A phenylalanine on one of the target's helices marked this site, its ring lying within reach of both helices of a 63-residue minibinder. The target was the glycine cleavage system H protein from Methylophaga. Every structure and binding effect I'll describe came from computation, not measurement.

Here is the target: MVDVNQRFFSSQHIWLTPLDGGNELRLGISEFLQDQLGDITHVHLPVIGQNYYIGDSLFVIESMKSATEFYSLLTGVVTAVNLPLTDTPQLINQDPFDTGWLCQMNVSDITHLPETLMSLAAYEAMLDG

And here is the starting binder: SEARRRIAELAQEFFEELEAENREELERLAAGDGEDRVAFVELREQLIAEAMKRAVREVRAEQ

Co-folded model of the target and the binder:
Amino acid sequence: MVDVNQRFFSSQHIWLTPLDGGNELRLGISEFLQDQLGDITHVHLPVIGQNYYIGDSLFVIESMKSATEFYSLLTGVVTAVNLPLTDTPQLINQDPFDTGWLCQMNVSDITHLPETLMSLAAYEAMLDG
Amino acid sequence: SEARRRIAELAQEFFEELEAENREELERLAAGDGEDRVAFVELREQLIAEAMKRAVREVRAEQ
Repeated sequence: MVDVNQRFFSSQHIWLTPLDGGNELRLGISEFLQDQLGDITHVHLPVIGQNYYIGDSLFVIESMKSATEFYSLLTGVVTAVNLPLTDTPQLINQDPFDTGWLCQMNVSDITHLPETLMSLAAYEAMLDG
Repeated sequence: SEARRRIAELAQEFFEELEAENREELERLAAGDGEDRVAFVELREQLIAEAMKRAVREVRAEQ
């Protein structure tokens, strides 16, 4: 059973949060990843209304160090993107879990999220070894 | 923290090595159909996790 306020984490350091009452998820990157990337200079957000399938390139984050491509773990339709990031990508560095969110997706079956997703505790254990 | 920064640096280096070692398979899976796309994501996730495990182990051994 998926708790609406429960946040899940992937090995790509993406967090996913179910939104109220529906099949919608909000996505962003973890605090660990934003620290690893350093100053973020540009974000390539997905296209609202477009279908994305598992394995499709979903967003790209550019930092002073590199450009990192993130692949969708889910099949669904992007319903919203955080447009402020186009002008102020450093919001991701400042507040990756809230104002630094990246996009929202509507998925066909939120009750069958990938088994590789971790709770916060499992994710933090992975970071500490 | 300093330890996490060091871990992040090593994890990136280990991931680049693992990605290079698996480049043909990753490219094949990324170009494939739906089953291959799932396998692509799973393999990539495994390589990232392995790189992270190696980095944590390395930093702990340095301490």

That phenylalanine, the target's Phe32, met Ala8 from the binder's first helix and Met52 from its second. The second helix also ran across the target's Ser11 and Gln12, and over a nonpolar patch formed by Ile54, Tyr71 and Leu73. Each candidate was made from the best design so far and compared with it.

## Candidate 1: R37K

If I had to sum up the prediction for R37K in a word, it'd be better. Arg37, on the binder's second helix, had formed a salt bridge with the target's Asp56. Lysine kept the positive charge but only grazed the target's Ile54 and Gly55, so the contacts didn't explain the gain. Lys37 was carried forward.

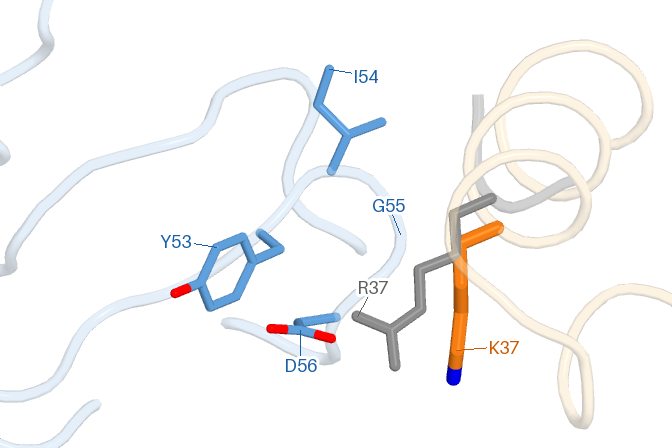
R37K beside the target's Ile54, Gly55 and Asp56, with the old side chain gray, the new one orange and target residues blue. Dashes in these pictures mark polar contacts in a single prediction; the description keeps to bonds found in a majority of the models.

## Candidate 2: R4N

Predicted engagement of the target by the R4N variant waned sharply. Arg4, on the binder's first helix, had rested against the target's Phe32 and Leu127 while pairing with Glu124 and Asp128. With asparagine, the binder couldn't be placed reliably. A short, neutral side chain presumably had neither the reach nor the charge for that acidic corner. Arg4 stayed.

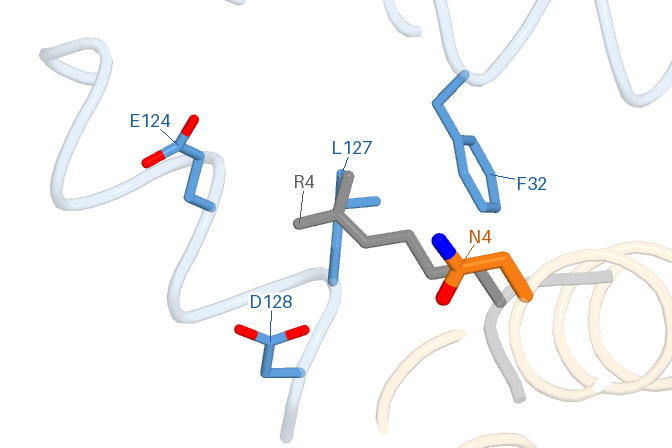
R4N with the target's Phe32, Glu124, Leu127 and Asp128.

## Candidate 3: A11E

Applied to this binder, A11E was predicted to be beneficial for binding the target. Ala11, on the first helix, had made no lasting contact. Glutamate reached across, hydrogen-bonding to the target's His13 and Gln36 and leaning on the histidine. The likely benefit was a carboxylate meeting polar partners that a methyl group couldn't use. Glu11 joined Lys37 in the best design so far.

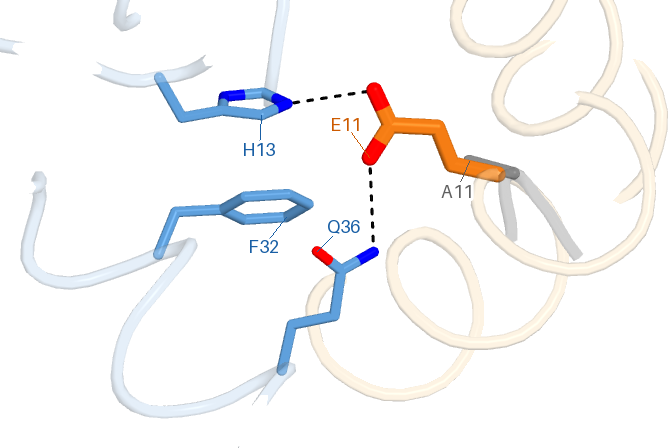
A11E with the target's His13, Phe32 and Gln36.

## Candidate 4: E45D

Looking at E45D, the computed binding verdict was unfavorable. Glu45, on the binder's second helix, had hydrogen-bonded to the target's Gln12 and lain against Leu73. Aspartate, one carbon shorter, kept the bond but lost the leucine, which suggested that reach mattered. The binder's Arg44 also lost its hydrogen bonds to the target's Gln12 and Glu69 backbone. Glu45 remained.

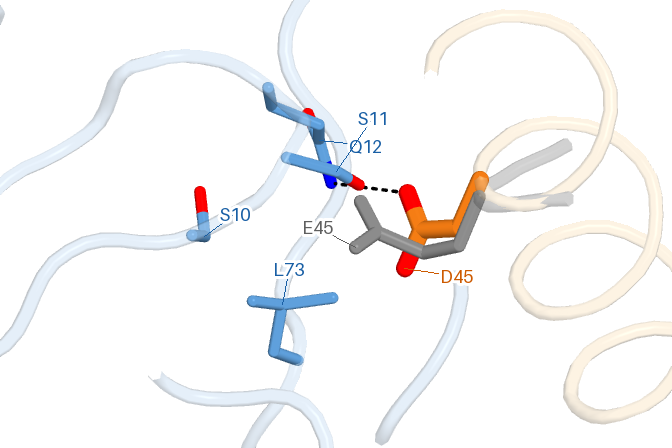
E45D near the target's Ser11, Gln12 and Leu73.

## Candidate 5: A8M

In a word, the prediction for A8M was worse. The binder's Ala8 had nestled against the target's Phe32 and Gln36, with a backbone hydrogen bond to the latter. Methionine kept all that and touched Asp35 too. Elsewhere, the binder's Val56 picked up the target's Asp128, but Glu11 stopped leaning on His13 and Arg44 lost the Glu69 backbone. Perhaps the bulk shifted how the binder sat. Ala8 was kept.

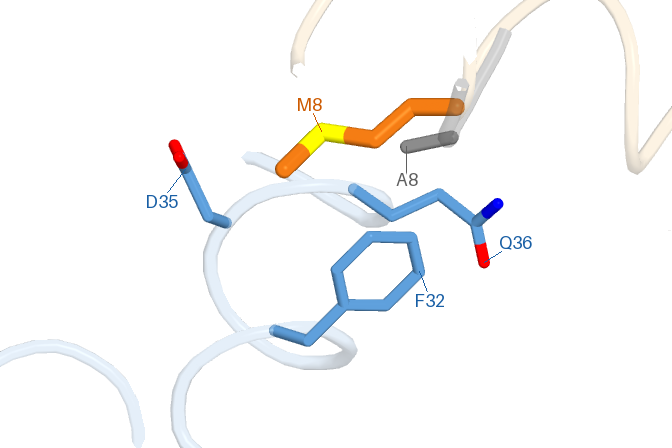
A8M beside the target's Phe32, Asp35 and Gln36.

## Candidate 6: E45N

With E45N, modelled engagement of the target fell steeply. Where the binder's glutamate had met the target's Gln12 and Leu73, I had no trustworthy arrangement to inspect. Asparagine is about as long as aspartate but neutral, so its poorer showing hinted that charge counted as well as length. The substitution was dropped.

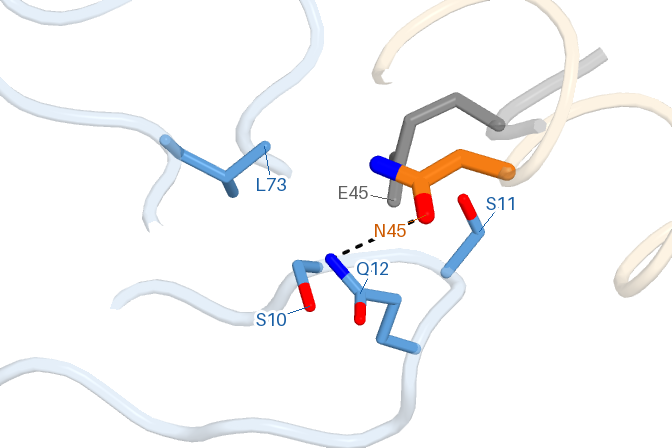
E45N with the target's Ser10, Ser11, Gln12 and Leu73.

## Candidate 7: A8T

A8T was predicted to be highly detrimental to binding the target. No dependable complex emerged once threonine replaced the alanine facing the target's Phe32 and Gln36. Threonine is smaller than methionine, so size alone couldn't be the reason. It branches next to the backbone, which may have crowded this spot or unsettled the binder's helix. Alanine stayed.

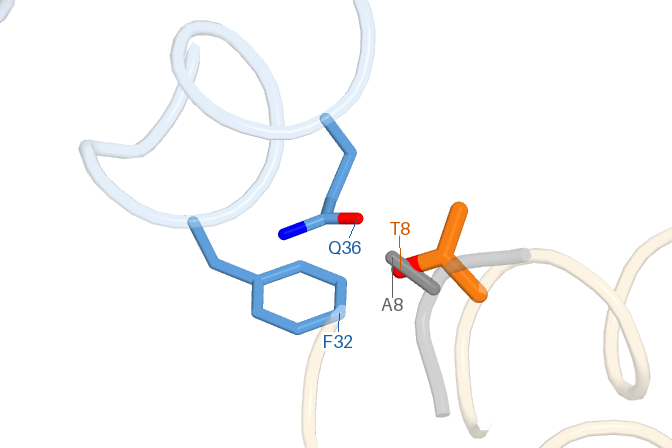
A8T next to the target's Phe32 and Gln36.

## Candidate 8: K37R

For K37R, which put the starting residue back with Glu11 now present, the predicted verdict was unfavorable. Instead of skimming the target's Ile54 and Gly55, the side chain again paired with Asp56. Meanwhile, backbone hydrogen bonds linking the binder's Ala8 and Arg44 to the target's Gln36 and Glu69 disappeared. The cause was unclear, but notice that a salt bridge didn't guarantee a better prediction. Lys37 remained.

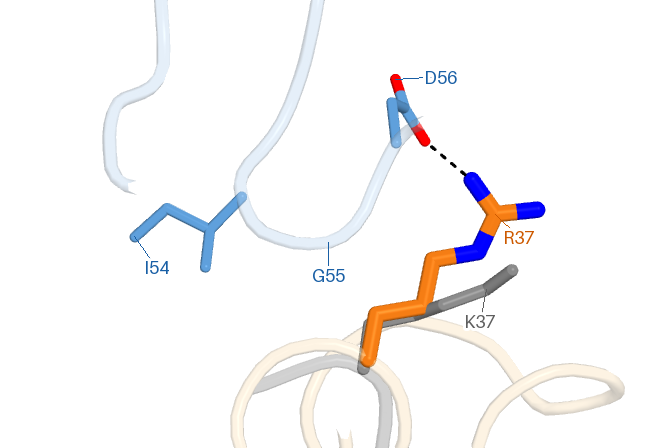
K37R near the target's Ile54, Gly55 and Asp56.

## Candidate 9: E45Q

If I had to sum up the modelled result for E45Q, it'd be much worse. Glutamine still lay against the target's Leu73 but lost the hydrogen bond to Gln12. It has nearly glutamate's shape, with an amide nitrogen replacing an oxygen, so this comparison pointed to the charged, hydrogen-bond-accepting carboxylate itself. The binder kept Glu45.

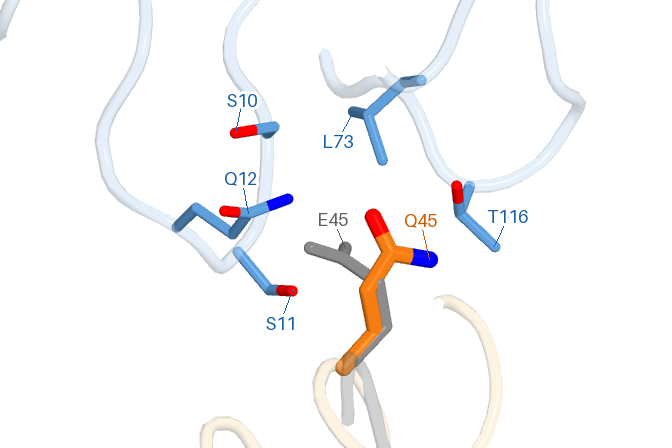
E45Q among the target's Ser11, Gln12, Leu73 and Thr116.

## Candidate 10: A8R

Computed engagement of the target by the A8R variant weakened greatly. Arginine kept the target's Phe32 and the backbone bond to Gln36, but moved its packing from Gln36 to Asp35, forming a salt bridge there. The binder's Arg5 lost its own bridge to that aspartate, while its Ile7 and Glu11 lost their packing against Phe32 and His13. The newcomer apparently displaced its neighbors, and it was not retained.

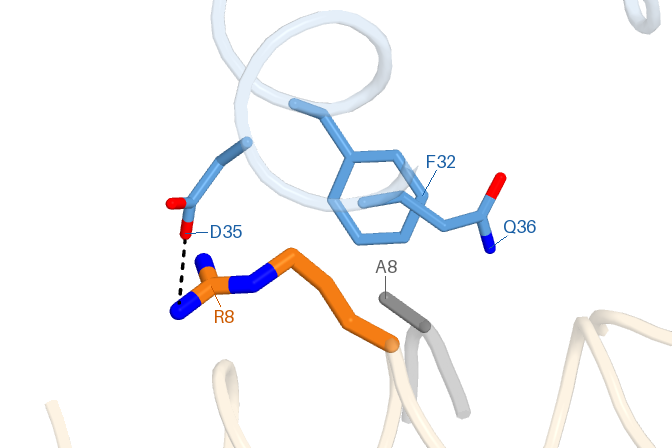
A8R with the target's Phe32, Asp35 and Gln36.

## Candidate 11: V41I

Applied to this binder, V41I was predicted to hinder binding. Val41, on the second helix, had sat against the target's Ile54. Isoleucine met Gly55, Tyr71 and Leu73 instead, and the binder's Glu45 gained a hydrogen bond to the target's Ser11. My reading was that the new contacts didn't make up for the lost fit against Ile54. Val41 stayed.

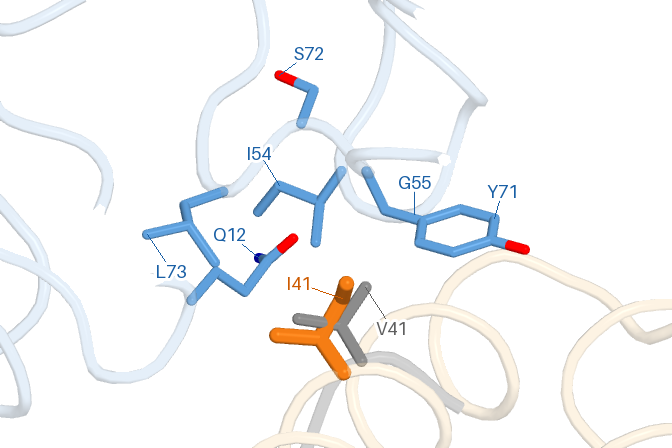
V41I among the target's Ile54, Gly55, Tyr71 and Leu73.

## Candidate 12: I7L

Looking at I7L, the modelled binding verdict was about neutral. Ile7, on the binder's first helix, had touched the target's Phe32, and leucine touched both Phe32 and Leu127. The backbone hydrogen bonds involving the binder's Ala8 and Arg44 were lost. Either nonpolar side chain seemed able to cover the ring, and with no clear gain, Ile7 remained.

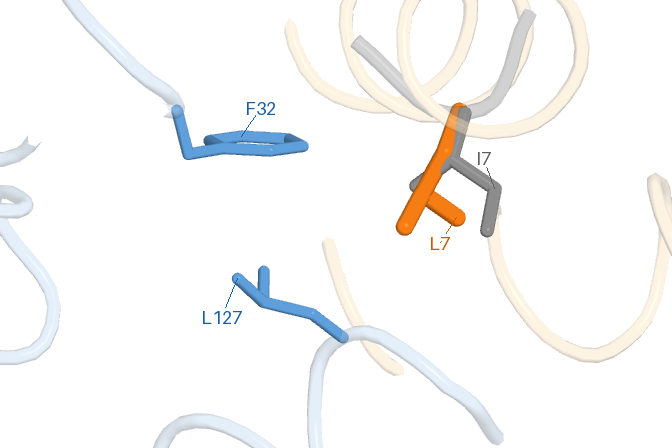
I7L beside the target's Phe32 and Leu127.

## Candidate 13: V41A

My one word for the V41A prediction would be worse. Alanine only brushed the target's Ile54 and Gly55. The binder's Glu45 gained a hydrogen bond to the target's Ser11, while Arg44 lost those to Gln12 and the Glu69 backbone. Both a larger and a smaller side chain had now loosened the Ile54 contact, suggesting that valine's size suited it. Valine was kept.

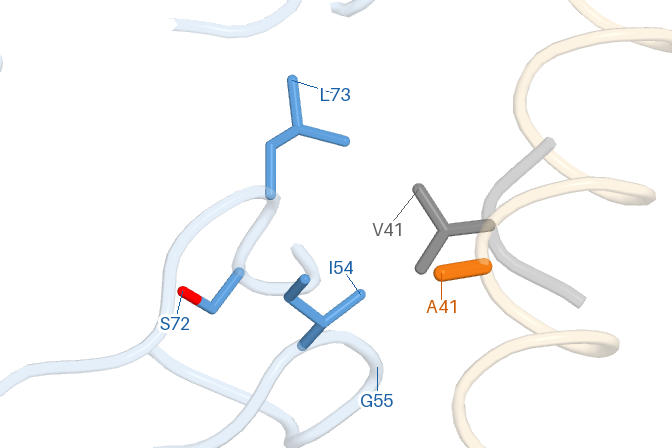
V41A near the target's Ile54, Gly55, Ser72 and Leu73.

## Candidate 14: V56L

Predicted engagement by the V56L variant persisted essentially unchanged. Late in the binder's second helix, valine and leucine alike rested on Gly129, the target's terminal residue. Glycine has no side chain, so there was probably little for the extra carbon to meet. Val56 stayed.

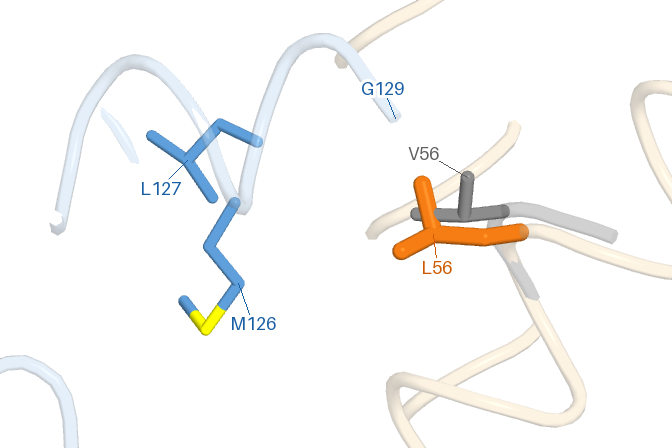
V56L with the target's Met126, Leu127 and Gly129.

## Candidate 15: E45T

In this binder, E45T was predicted to be very damaging to binding. Glutamate's contacts with the target's Gln12 and Leu73 gave way to a placement too uncertain to interpret. Threonine is short, branched and neutral, so it presumably lacked both the reach and the charge suited to this position. Glu45 was retained.

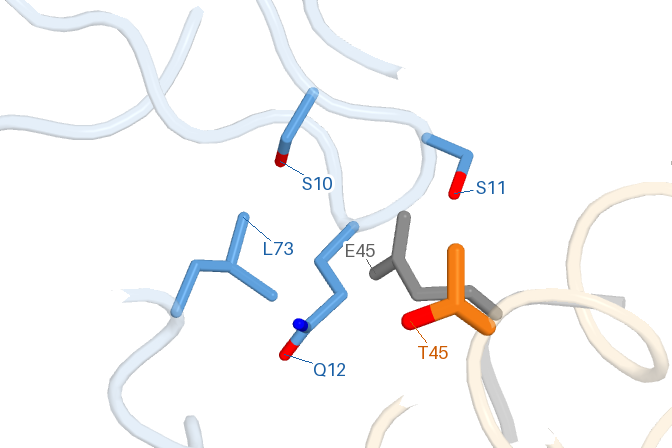
E45T beside the target's Ser11, Gln12 and Leu73.

## Candidate 16: A8Y

On A8Y, the computed verdict was unfavorable. Tyrosine still met the target's Phe32 and Gln36 and added Leu33, but the backbone hydrogen bond was gone. So were the binder's Arg5 bridge to the target's Asp35, and the packing of Ile7 against Phe32 and Glu11 against His13. As with arginine, bulk seemed to come at the neighbors' expense. Ala8 remained.

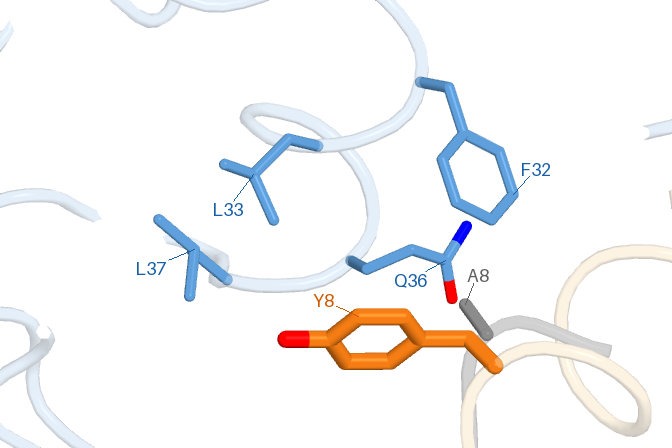
A8Y among the target's Phe32, Leu33, Gln36 and Leu37.

## Candidate 17: V41H

Summed up briefly, the prediction for V41H was far worse. Valine had met the target's Ile54, but histidine gave no convincing bound arrangement. A larger, polar ring was plausibly a poor match for this nonpolar patch in both shape and chemistry. The binder kept Val41.

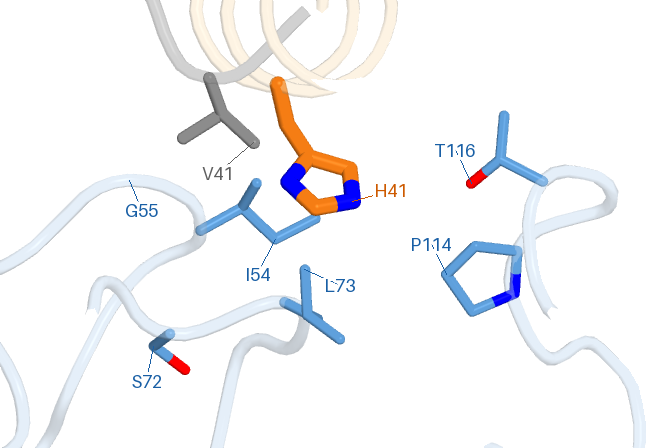
V41H with the target's Ile54, Leu73, Pro114 and Thr116.

## Candidate 18: I48F

Modelled engagement of the target by the I48F variant intensified greatly. On the binder's second helix, phenylalanine lay against the target's Ser11 and Gln12, just as isoleucine had. The binder's Glu45 gained contact with the target's Ser10 but lost a hydrogen bond to Gln12, and Arg44 lost its bonds to Gln12 and the Glu69 backbone. A broad ring may have covered the loop better, though the contacts alone didn't explain so large a gain. Phe48 was carried forward.

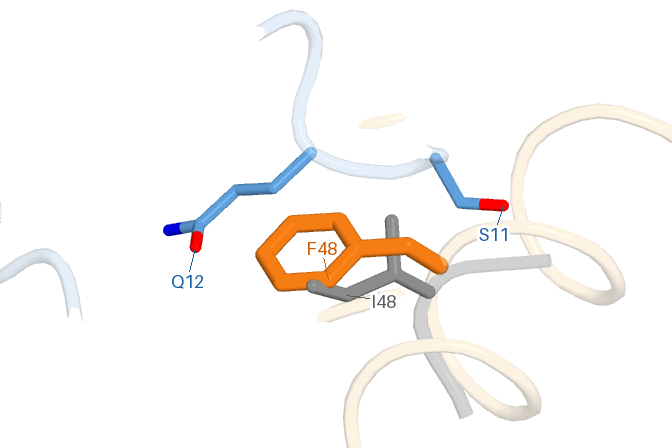
I48F next to the target's Ser11 and Gln12.

## What the predictions favored

The best design overall combined R37K, A11E and I48F. It ranked far above the start in predicted binding, and its interface was modelled with confidence.

Here is its sequence: SEARRRIAELEQEFFEELEAENREELERLAAGDGEDKVAFVELREQLFAEAMKRAVREVRAEQ

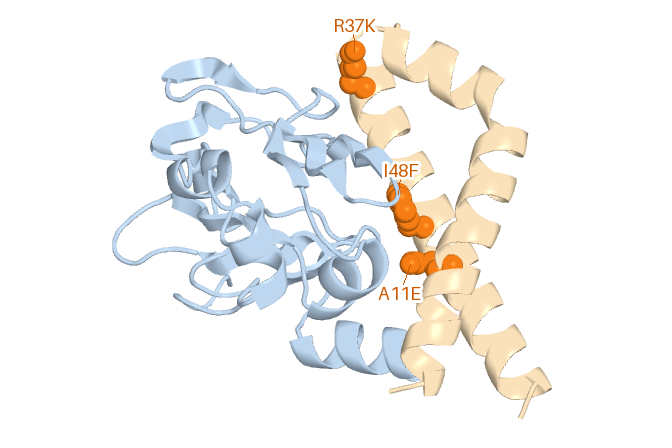
The whole final complex, with the target pale blue, the binder pale orange and side chains that differ from the start as orange spheres.

So what did this target want? On the binder's first helix, the predictions favored a long, positive Arg4 by the target's acidic end, a tiny Ala8 against Phe32 and Gln36, and Glu11 reaching His13 and Gln36. Position 7 accepted isoleucine or leucine.

On the second helix, they favored lysine over arginine at 37, valine at 41 against the target's Ile54, and an aromatic Phe48 over Ser11 and Gln12. The binder's Glu45, which hydrogen-bonded to that loop's backbone in the final model, seemed to need both its length and its charge. Position 56 accepted valine or leucine. The binder's Arg5, Val38, Phe40, Arg44 and Met52 also lined the interface but were never varied.

The things to avoid, by these predictions, were a short, neutral residue at 4, bulk or branching at 8, a larger, smaller or polar side chain at 41, and a shortened or uncharged one at 45.